Biochemist: The target is the bacterial sensor histidine kinase TmoS.

Its sequence is: MPKISVDIMTILVVDDEPMVQFLLSSLLQDEGHVVLIASNGCEALQLLEQGPVDLLITDTHMPLLSGADLVRIVHQRYPALPIVVMDSYPDAFVEDATAEGVFTTLVKPFDLSEVRQVLQALDEMRCAA

The starting minibinder is: SEEEYDFVLEMLGFQEKLKRRGKLSEEEKEEYKEILKEFKERFDDERSRKYKEFFEDLLERAQ

The two are predicted to dock like this:
Amino acid sequence: MPKISVDIMTILVVDDEPMVQFLLSSLLQDEGHVVLIASNGCEALQLLEQGPVDLLITDTHMPLLSGADLVRIVHQRYPALPIVVMDSYPDAFVEDATAEGVFTTLVKPFDLSEVRQVLQALDEMRCAA
Amino acid sequence: SEEEYDFVLEMLGFQEKLKRRGKLSEEEKEEYKEILKEFKERFDDERSRKYKEFFEDLLERAQ
């Protein structure tokens, strides 16, 4: 099996907080992935049109286009793209967790092991194909 | 390092509390300052300098 097909993803991170952008880009790049950053849903859609993306990670509370609206649009346009939602509030989590197209949710504050578990599950899904 | 990420993720928890509640308690502010002090003592690389900027901005916003 080729290691490159298992280990490397292009990951689009959508969050309006600079610390979260820097943290996730640093963490995901340390794991060997290519990271794209968008500060809102409109920027995210523009980046998705520019090239292939293997994973979308998005916050639920953003200016301009909400994370829930982004998930609906992306799932409709890119039905095979796995989507991970970051949510800081459990009742919003219930609504987002049942949204069609969401692979899983990371509840803030999450830890490093939770991020690695998500990445591992996605790698396993891609290898099974 | 994993240890550096553990500090940063803990500090992210304070950012989420501030965002959700609009403020931190005095006890939470003191805890945050202690964690930031330890972070500054333990990490002194280019990446940690950027995190320090974020953490100090958060403290200022927390009043």

Every structure and effect here is computed, and none is measured. What does Tyr51Leu do in the binder's third helix?

Structural biologist: Predicted binding is far weaker. Tyr51 rests against the target's Phe22 and Leu23, and with leucine there is no reliable placement of the binder. That hydrophobic patch may need a broad aromatic ring. The starting design remains the parent sequence.

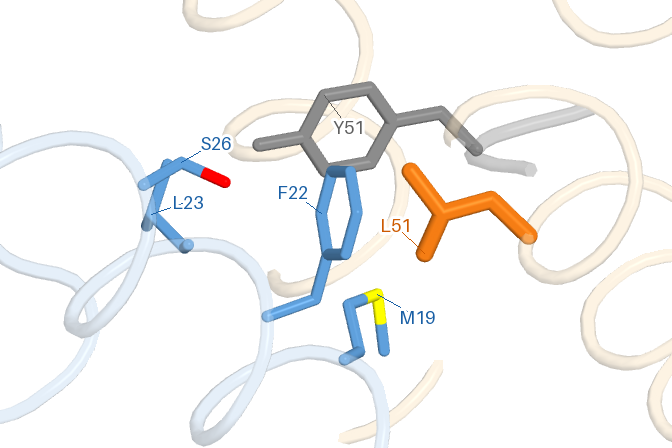
Tyr51Leu near target Phe22 and Leu23, with the old side chain gray, the new one orange and target residues blue. Only one of the repeated predictions is pictured each time, with dashes for its possible hydrogen bonds; a bond that most other predictions lack is treated as absent in the text.

Biochemist: What about Glu2Asp, Glu16Arg and Lys50Arg together?

Structural biologist: They are strongly disfavored by the calculation, and the binding mode becomes uncertain. In the parent sequence, Glu2 and Glu16 form salt bridges with target Arg116 and Lys108 respectively, while Lys50 touches target Phe22. Reversing the charge beside Lys108 could be costly, but the swaps aren't separated.

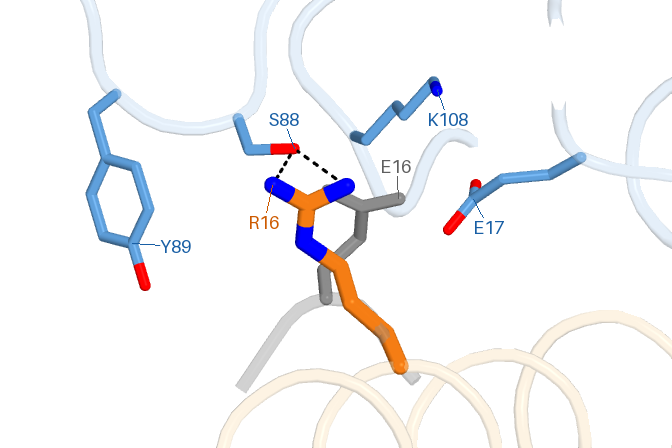
Glu16Arg with target Glu17, Ser88, Tyr89 and Lys108.

Biochemist: And Glu2Lys, Tyr5Phe and Gln15Lys, in the first helix?

Structural biologist: Predicted affinity decreases sharply, with no dependable complex to inspect. Lys2 puts a positive charge where the binder pairs with target Arg116, and Phe5 lacks the hydroxyl for hydrogen bonding to target Asp30. Either might hurt, as might changing Gln15 beside target Glu17 and Met19.

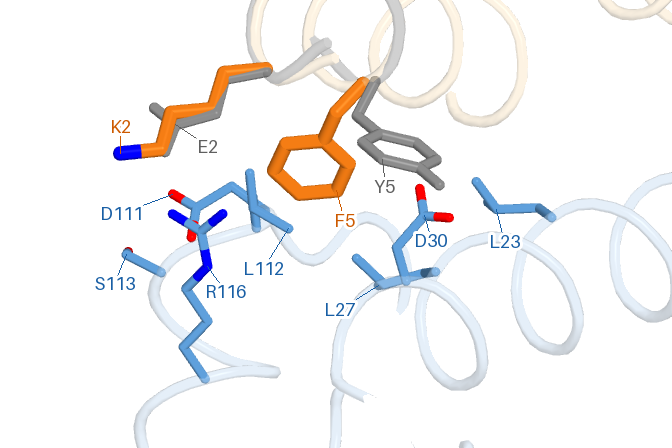
Tyr5Phe and Glu2Lys, laid onto the parent's pose, with target Leu27, Asp30 and Arg116.

Biochemist: How does Leu12Trp fare, midway along that helix?

Structural biologist: The modelled interaction gets stronger. Leu12 reaches only target Met19, whereas tryptophan also meets Val20, Leu23, Lys108, Pro109 and Phe110. Its large ring seems to fill the space between a target helix and loop, outweighing losses such as the contacts of binder Val8 and Leu9 with target Leu23. Trp12 joins the parent sequence.

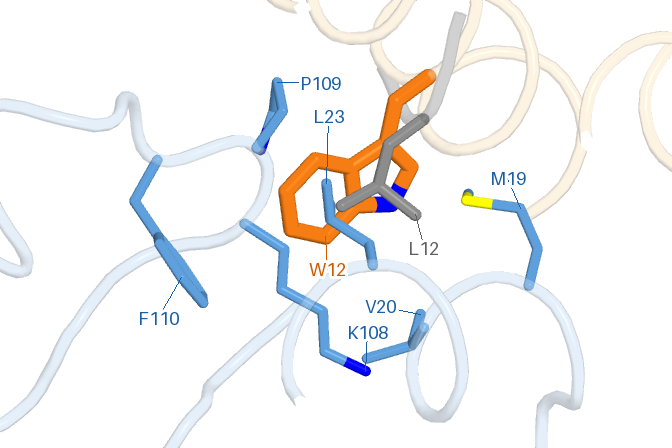
Leu12Trp among target Met19, Val20, Leu23, Lys108, Pro109 and Phe110.

Biochemist: What happens with Glu2Asp, Leu9Phe and Tyr51Phe?

Structural biologist: Predicted affinity increases, and all three swaps carry forward. Leu9 at this stage touches just target Asp111, while Phe9 adds Leu23, Leu27, Phe110 and Leu112. Asp2 keeps the salt bridge to target Arg116 and picks up Leu112, and Phe51 keeps the tyrosine's partners. The wider hydrophobic contact of Phe9 is a plausible cause, though it isn't isolated.

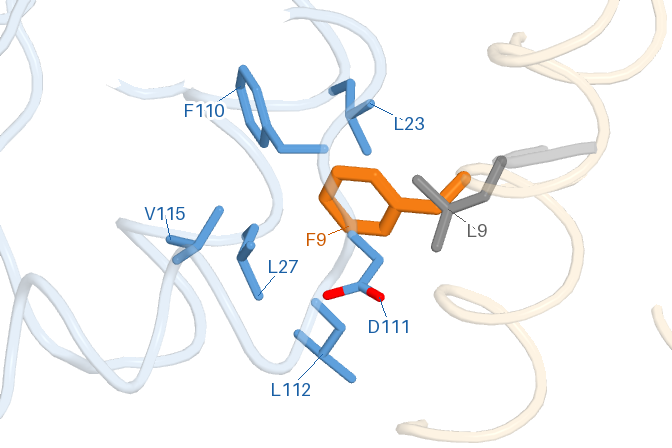
Leu9Phe with target Leu23, Leu27, Phe110, Asp111 and Leu112.

Biochemist: And Glu56Asp, Asp57Glu and Leu58Val, in the third helix?

Structural biologist: Predicted binding is about the same. None of these positions has a lasting contact with the target before or after, which may explain why conservative swaps are tolerated. The parent sequence stays.

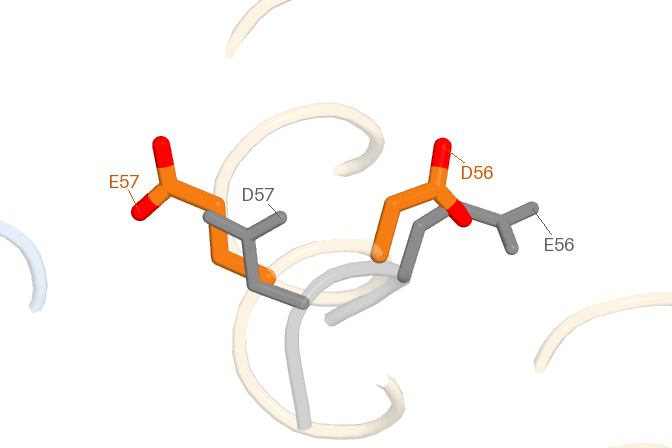
Glu56Asp and Asp57Glu, with no target residue close enough to draw.

Biochemist: What comes of Gly13Ser, Glu16Ala and Phe55Trp?

Structural biologist: The modelled interaction gets much weaker. Ala16 still touches target Pro109 but gives up the glutamate's hydrogen bond to Ser88 and its contact with Lys108. Trp55 loses the phenylalanine's hold on target Met19, while Ser13, like glycine, only grazes Pro109. The losses at binder positions 16 and 55 are both suspects.

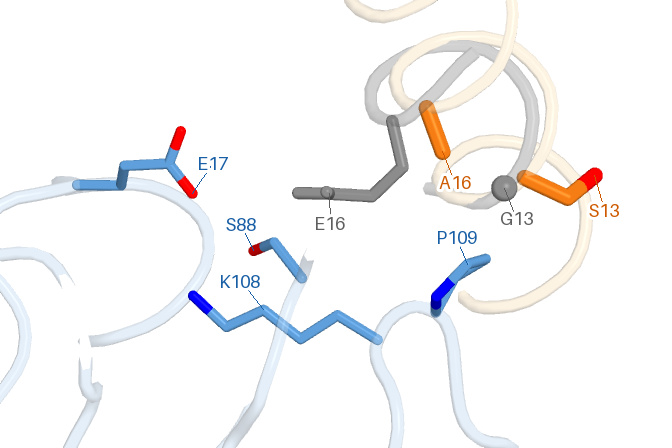
Glu16Ala and Gly13Ser near target Glu17, Ser88, Lys108 and Pro109.

Biochemist: What does Gly13Ala do alone?

Structural biologist: Predicted affinity hardly moves. The added methyl group settles against target Pro109, so there appears to be room for it, but the closer contact brings no clear benefit. Glycine stays.

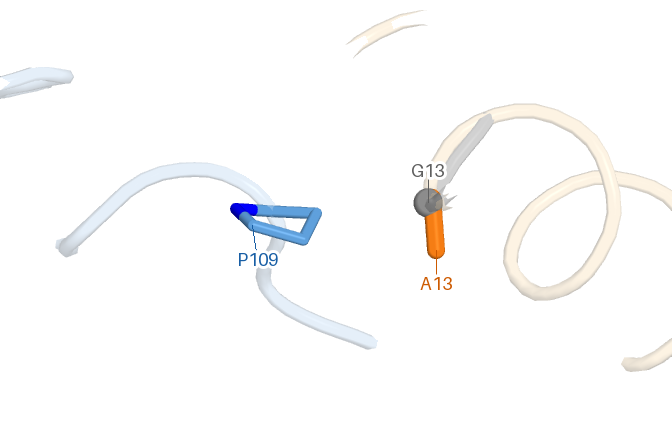
Gly13Ala beside target Pro109.

Biochemist: How about Asp2Glu, Lys19Arg and Phe55Leu?

Structural biologist: This mutant is heavily disfavored by the calculation, which finds no convincing way to seat it. In the parent sequence, Lys19 pairs with target Glu17 and Phe55 lies against target Met19. Glu2 is accommodated in earlier designs, so the other swaps seem likelier causes, but the contacts can't settle it.

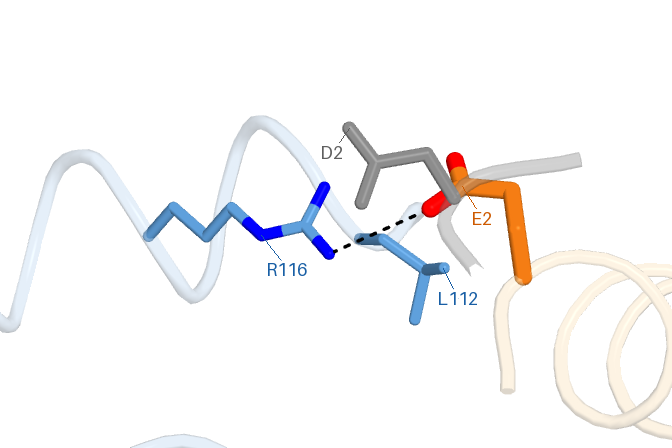
Asp2Glu with target Leu112 and Arg116.

Biochemist: And Asp2Glu with Tyr5Leu and Phe9Leu?

Structural biologist: Predicted binding is weaker. Leu5 still touches target Ser26 and Leu27, but cannot make the tyrosine's hydrogen bonds to their backbone or to Asp30. Leu9 loses target Phe110, while Glu2 keeps the aspartate's partners. The smaller side chains at 5 and 9 may share the cost.

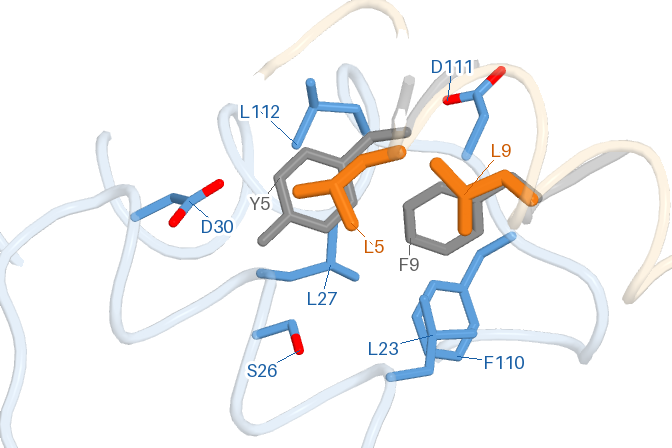
Phe9Leu and Tyr5Leu with target Ser26, Leu27, Asp30 and Phe110.

Biochemist: What is the effect of Asp2Gly, Asp6Leu and Phe54Tyr?

Structural biologist: There is a large decrease in predicted affinity. Gly2 forfeits the salt bridge to target Arg116, and Tyr54 keeps target Met19 but loses Pro18 and Phe22. Leu6 gains a closer contact with target Leu112, yet the binder's unchanged Tyr5 loses its hydrogen bonds to the target backbone, suggesting that the whole binder shifts.

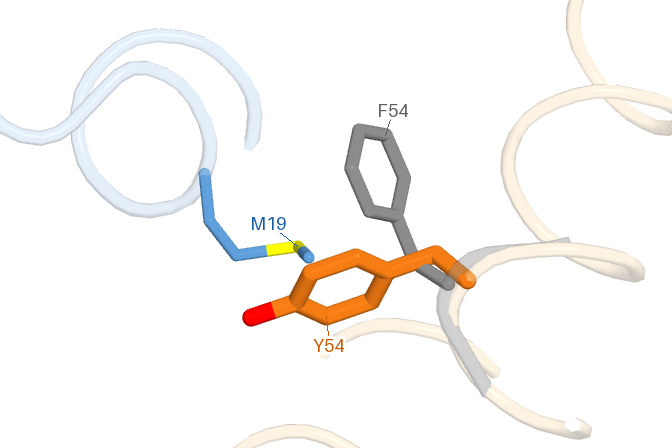
Phe54Tyr by target Met19, with the old binder laid onto the new pose.

Biochemist: What about Tyr5Ile by itself?

Structural biologist: The modelled interaction gets weaker. Isoleucine retains target Leu23 and Leu112 but loses Ser26, Leu27 and Asp30, hydrogen bonds included. This swap isolates position 5, and suggests that hydrophobic bulk cannot replace the tyrosine's reach and polar tip.

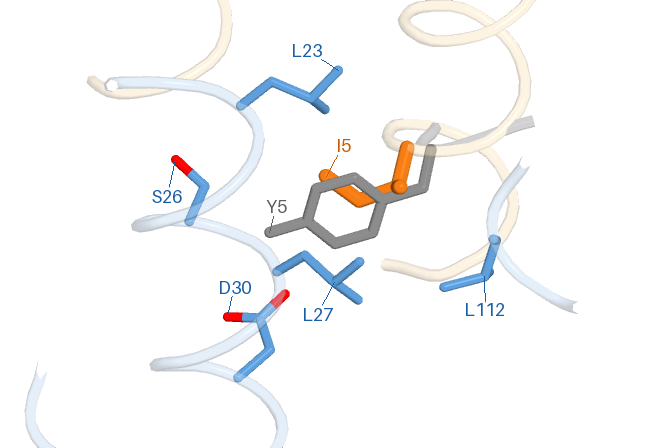
Tyr5Ile with target Leu23, Ser26, Leu27, Asp30 and Leu112.

Biochemist: How do Gln15Arg, Asp57Glu and Ala62Ile fare?

Structural biologist: Predicted binding is stronger, and this mutant becomes the parent sequence. Gln15 only brushes target Met19, whereas the longer, positively charged arginine forms a salt bridge with target Glu17. Binder Arg47 also regains contact with target Ser26. Positions 57 and 62 stay off the interface, so the new bridge is the likeliest explanation, although Arg15 isn't tested alone.

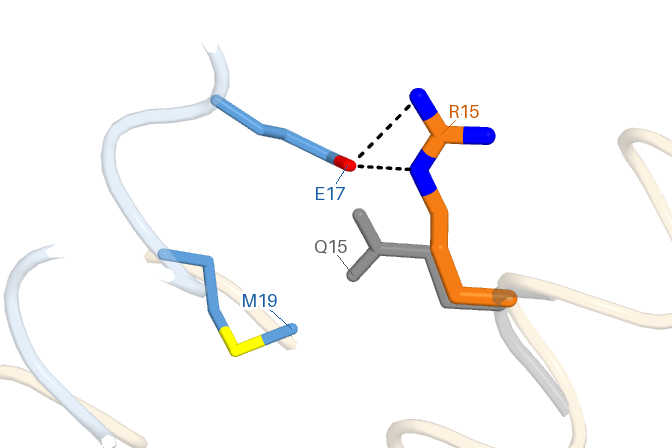
Gln15Arg with target Glu17 and Met19.

Biochemist: And Met11Leu, Gly13Ala and Arg47Ile?

Structural biologist: The calculation has no real preference, so the parent sequence stands. Ile47 loses the arginine's salt bridge to target Asp30 and only skims Phe22 and Ser26. Ala13 again meets target Pro109, and position 11 stays out of contact. Either that bridge contributes little or the other swaps offset its loss.

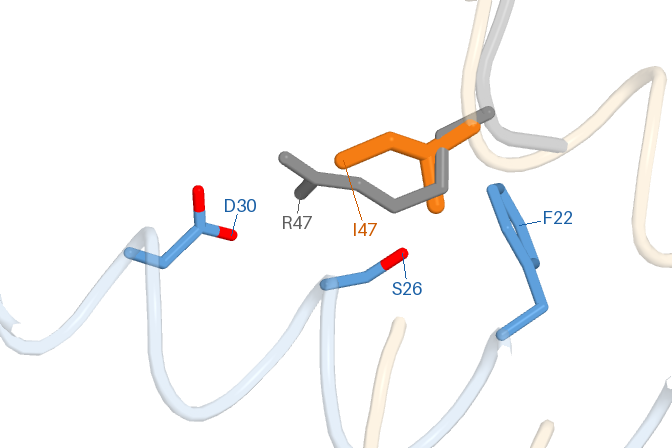
Arg47Ile near target Phe22, Ser26 and Asp30.

Biochemist: What does Glu27Lys do, in the binder's second helix?

Structural biologist: Predicted affinity is essentially unchanged. Neither side chain engages the target, which is probably why even a charge reversal passes unnoticed. The swap isn't kept.

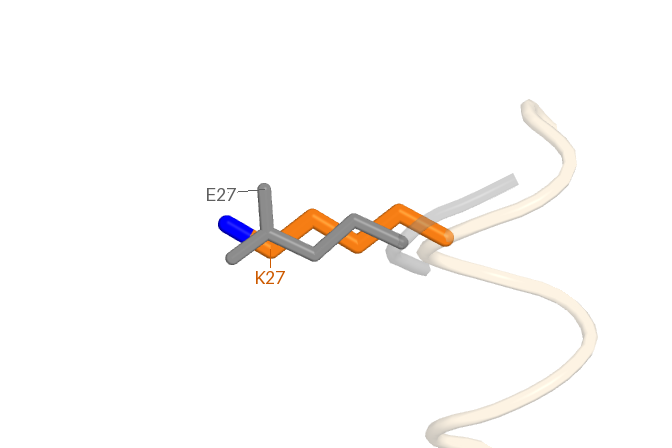
Glu27Lys, with no target residue near enough to show.

Biochemist: What about Arg47Asn, Lys50Met and Phe54Ile?

Structural biologist: Predicted affinity decreases. Asn47 trades the salt bridge with target Asp30 for a hydrogen bond and lets go of Phe22 and Ser26. Met50 keeps target Phe22, while Ile54 holds target Met19 and Phe22 but misses Pro18. Since an earlier mutant tolerates losing Arg47, the missing ring at 54 may matter more.

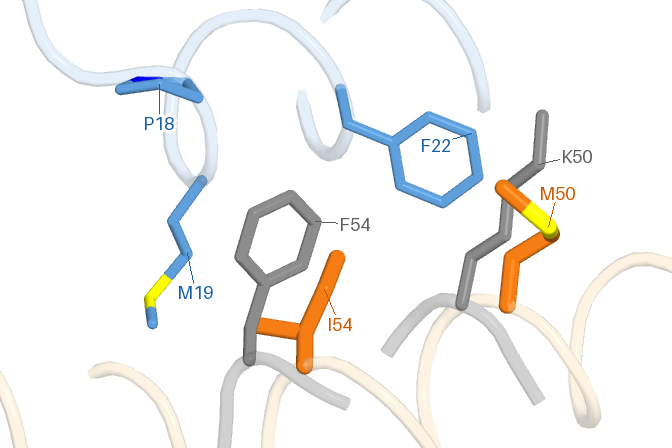
Phe54Ile and Lys50Met with target Pro18, Met19 and Phe22.

Biochemist: What happens with Arg15Pro, Glu16Met and Lys19Leu?

Structural biologist: Predicted binding is much weaker. The salt bridges from binder positions 15 and 19 to target Glu17 vanish, and Trp12 loses target Leu23. Met16 lies against target Ser88, Lys108 and Pro109, and Leu19 against target Tyr89, apparently without compensating. Proline, lacking a backbone amide hydrogen, may also distort the helix.

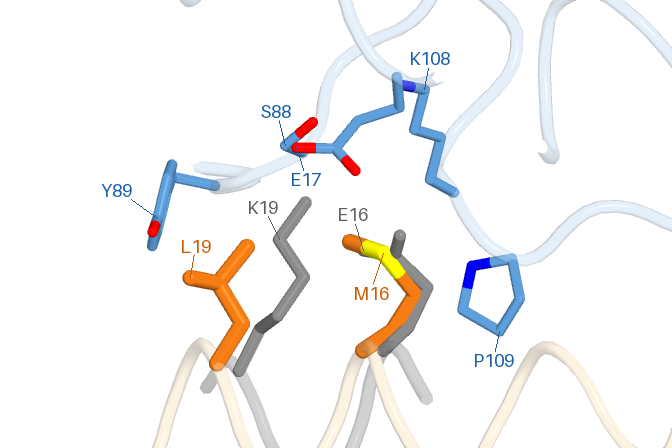
Glu16Met and Lys19Leu with target Glu17, Ser88, Tyr89 and Lys108.

Biochemist: And Tyr5Asn, Trp12Leu and Phe51Met?

Structural biologist: The combination is strongly disfavored by the calculation, leaving no trustworthy arrangement of the two proteins. All three aromatic residues touch target Leu23 in the parent sequence, so replacing them together probably strips much of the cover from that hydrophobic surface.

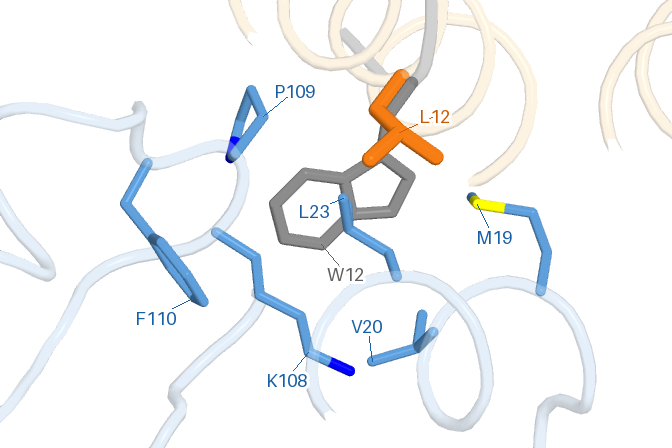
Trp12Leu, laid onto the parent's pose, with target Met19, Leu23, Pro109 and Phe110.

Biochemist: How about Phe9Ile, Glu16Lys and Lys50Met?

Structural biologist: The modelled interaction gets far weaker. Ile9 keeps target Asp111 and Leu112 but loses Leu23, Leu27 and Phe110. Lys16 makes only glancing contact with target Ser88 and Lys108, while Met50 stays on target Phe22. Both the lost packing and a positive charge near Lys108 could contribute.

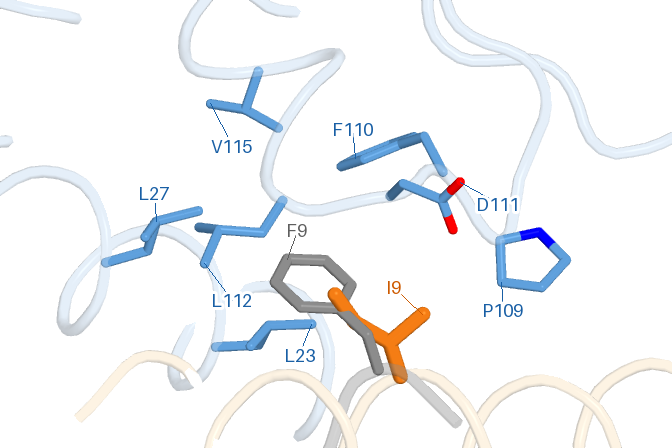
Phe9Ile with target Leu23, Leu27, Phe110, Asp111 and Leu112.

Biochemist: Which design comes out best overall?

Structural biologist: The one carrying Glu2Asp, Leu9Phe, Leu12Trp, Gln15Arg, Tyr51Phe, Asp57Glu and Ala62Ile. Its predicted binding is far stronger than the starting design's, and its interface is modelled with confidence.

Its sequence is: SDEEYDFVFEMWGFREKLKRRGKLSEEEKEEYKEILKEFKERFDDERSRKFKEFFEELLERIQ

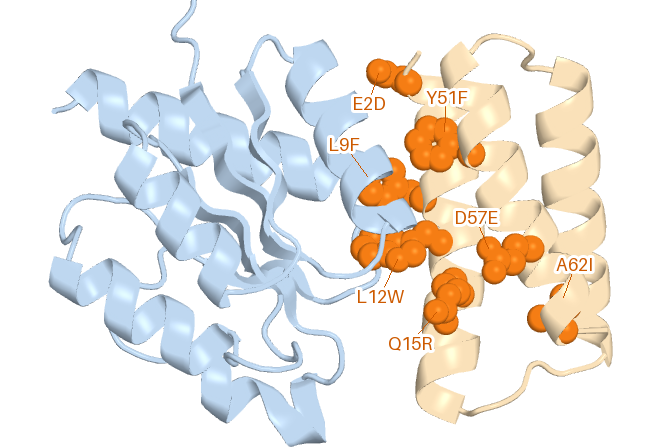
The whole final complex, with the target pale blue, the binder pale orange and side chains that differ from the start as orange spheres.

Biochemist: So what does this target want from a binder?

Structural biologist: The predictions favor aromatic side chains over the target's Met19, Phe22, Leu23 and Phe110. On the binder's first helix, that means tryptophan at 12, phenylalanine at 9 and tyrosine at 5, whose hydroxyl reaches target Asp30. On the third, it means phenylalanine or tyrosine at 51 and phenylalanine at 54 and 55. Single swaps support positions 5, 12 and 51, while the rest are inferred from combinations.

Around that core, the favored binder has an acidic residue at 2 for target Arg116, and Arg15 and Lys19 for target Glu17. It also keeps Glu16 beside target Lys108, despite the like charge of Glu17 nearby. Every mutant replacing Glu16 has much weaker predicted binding, though each carries other swaps too.

The predictions argue against trading the core rings for aliphatic side chains and, less directly, against positive charges at 2 or 16 and proline in the first helix. Swaps confined to positions off the interface, such as binder 27 and 56 to 58, make little computed difference.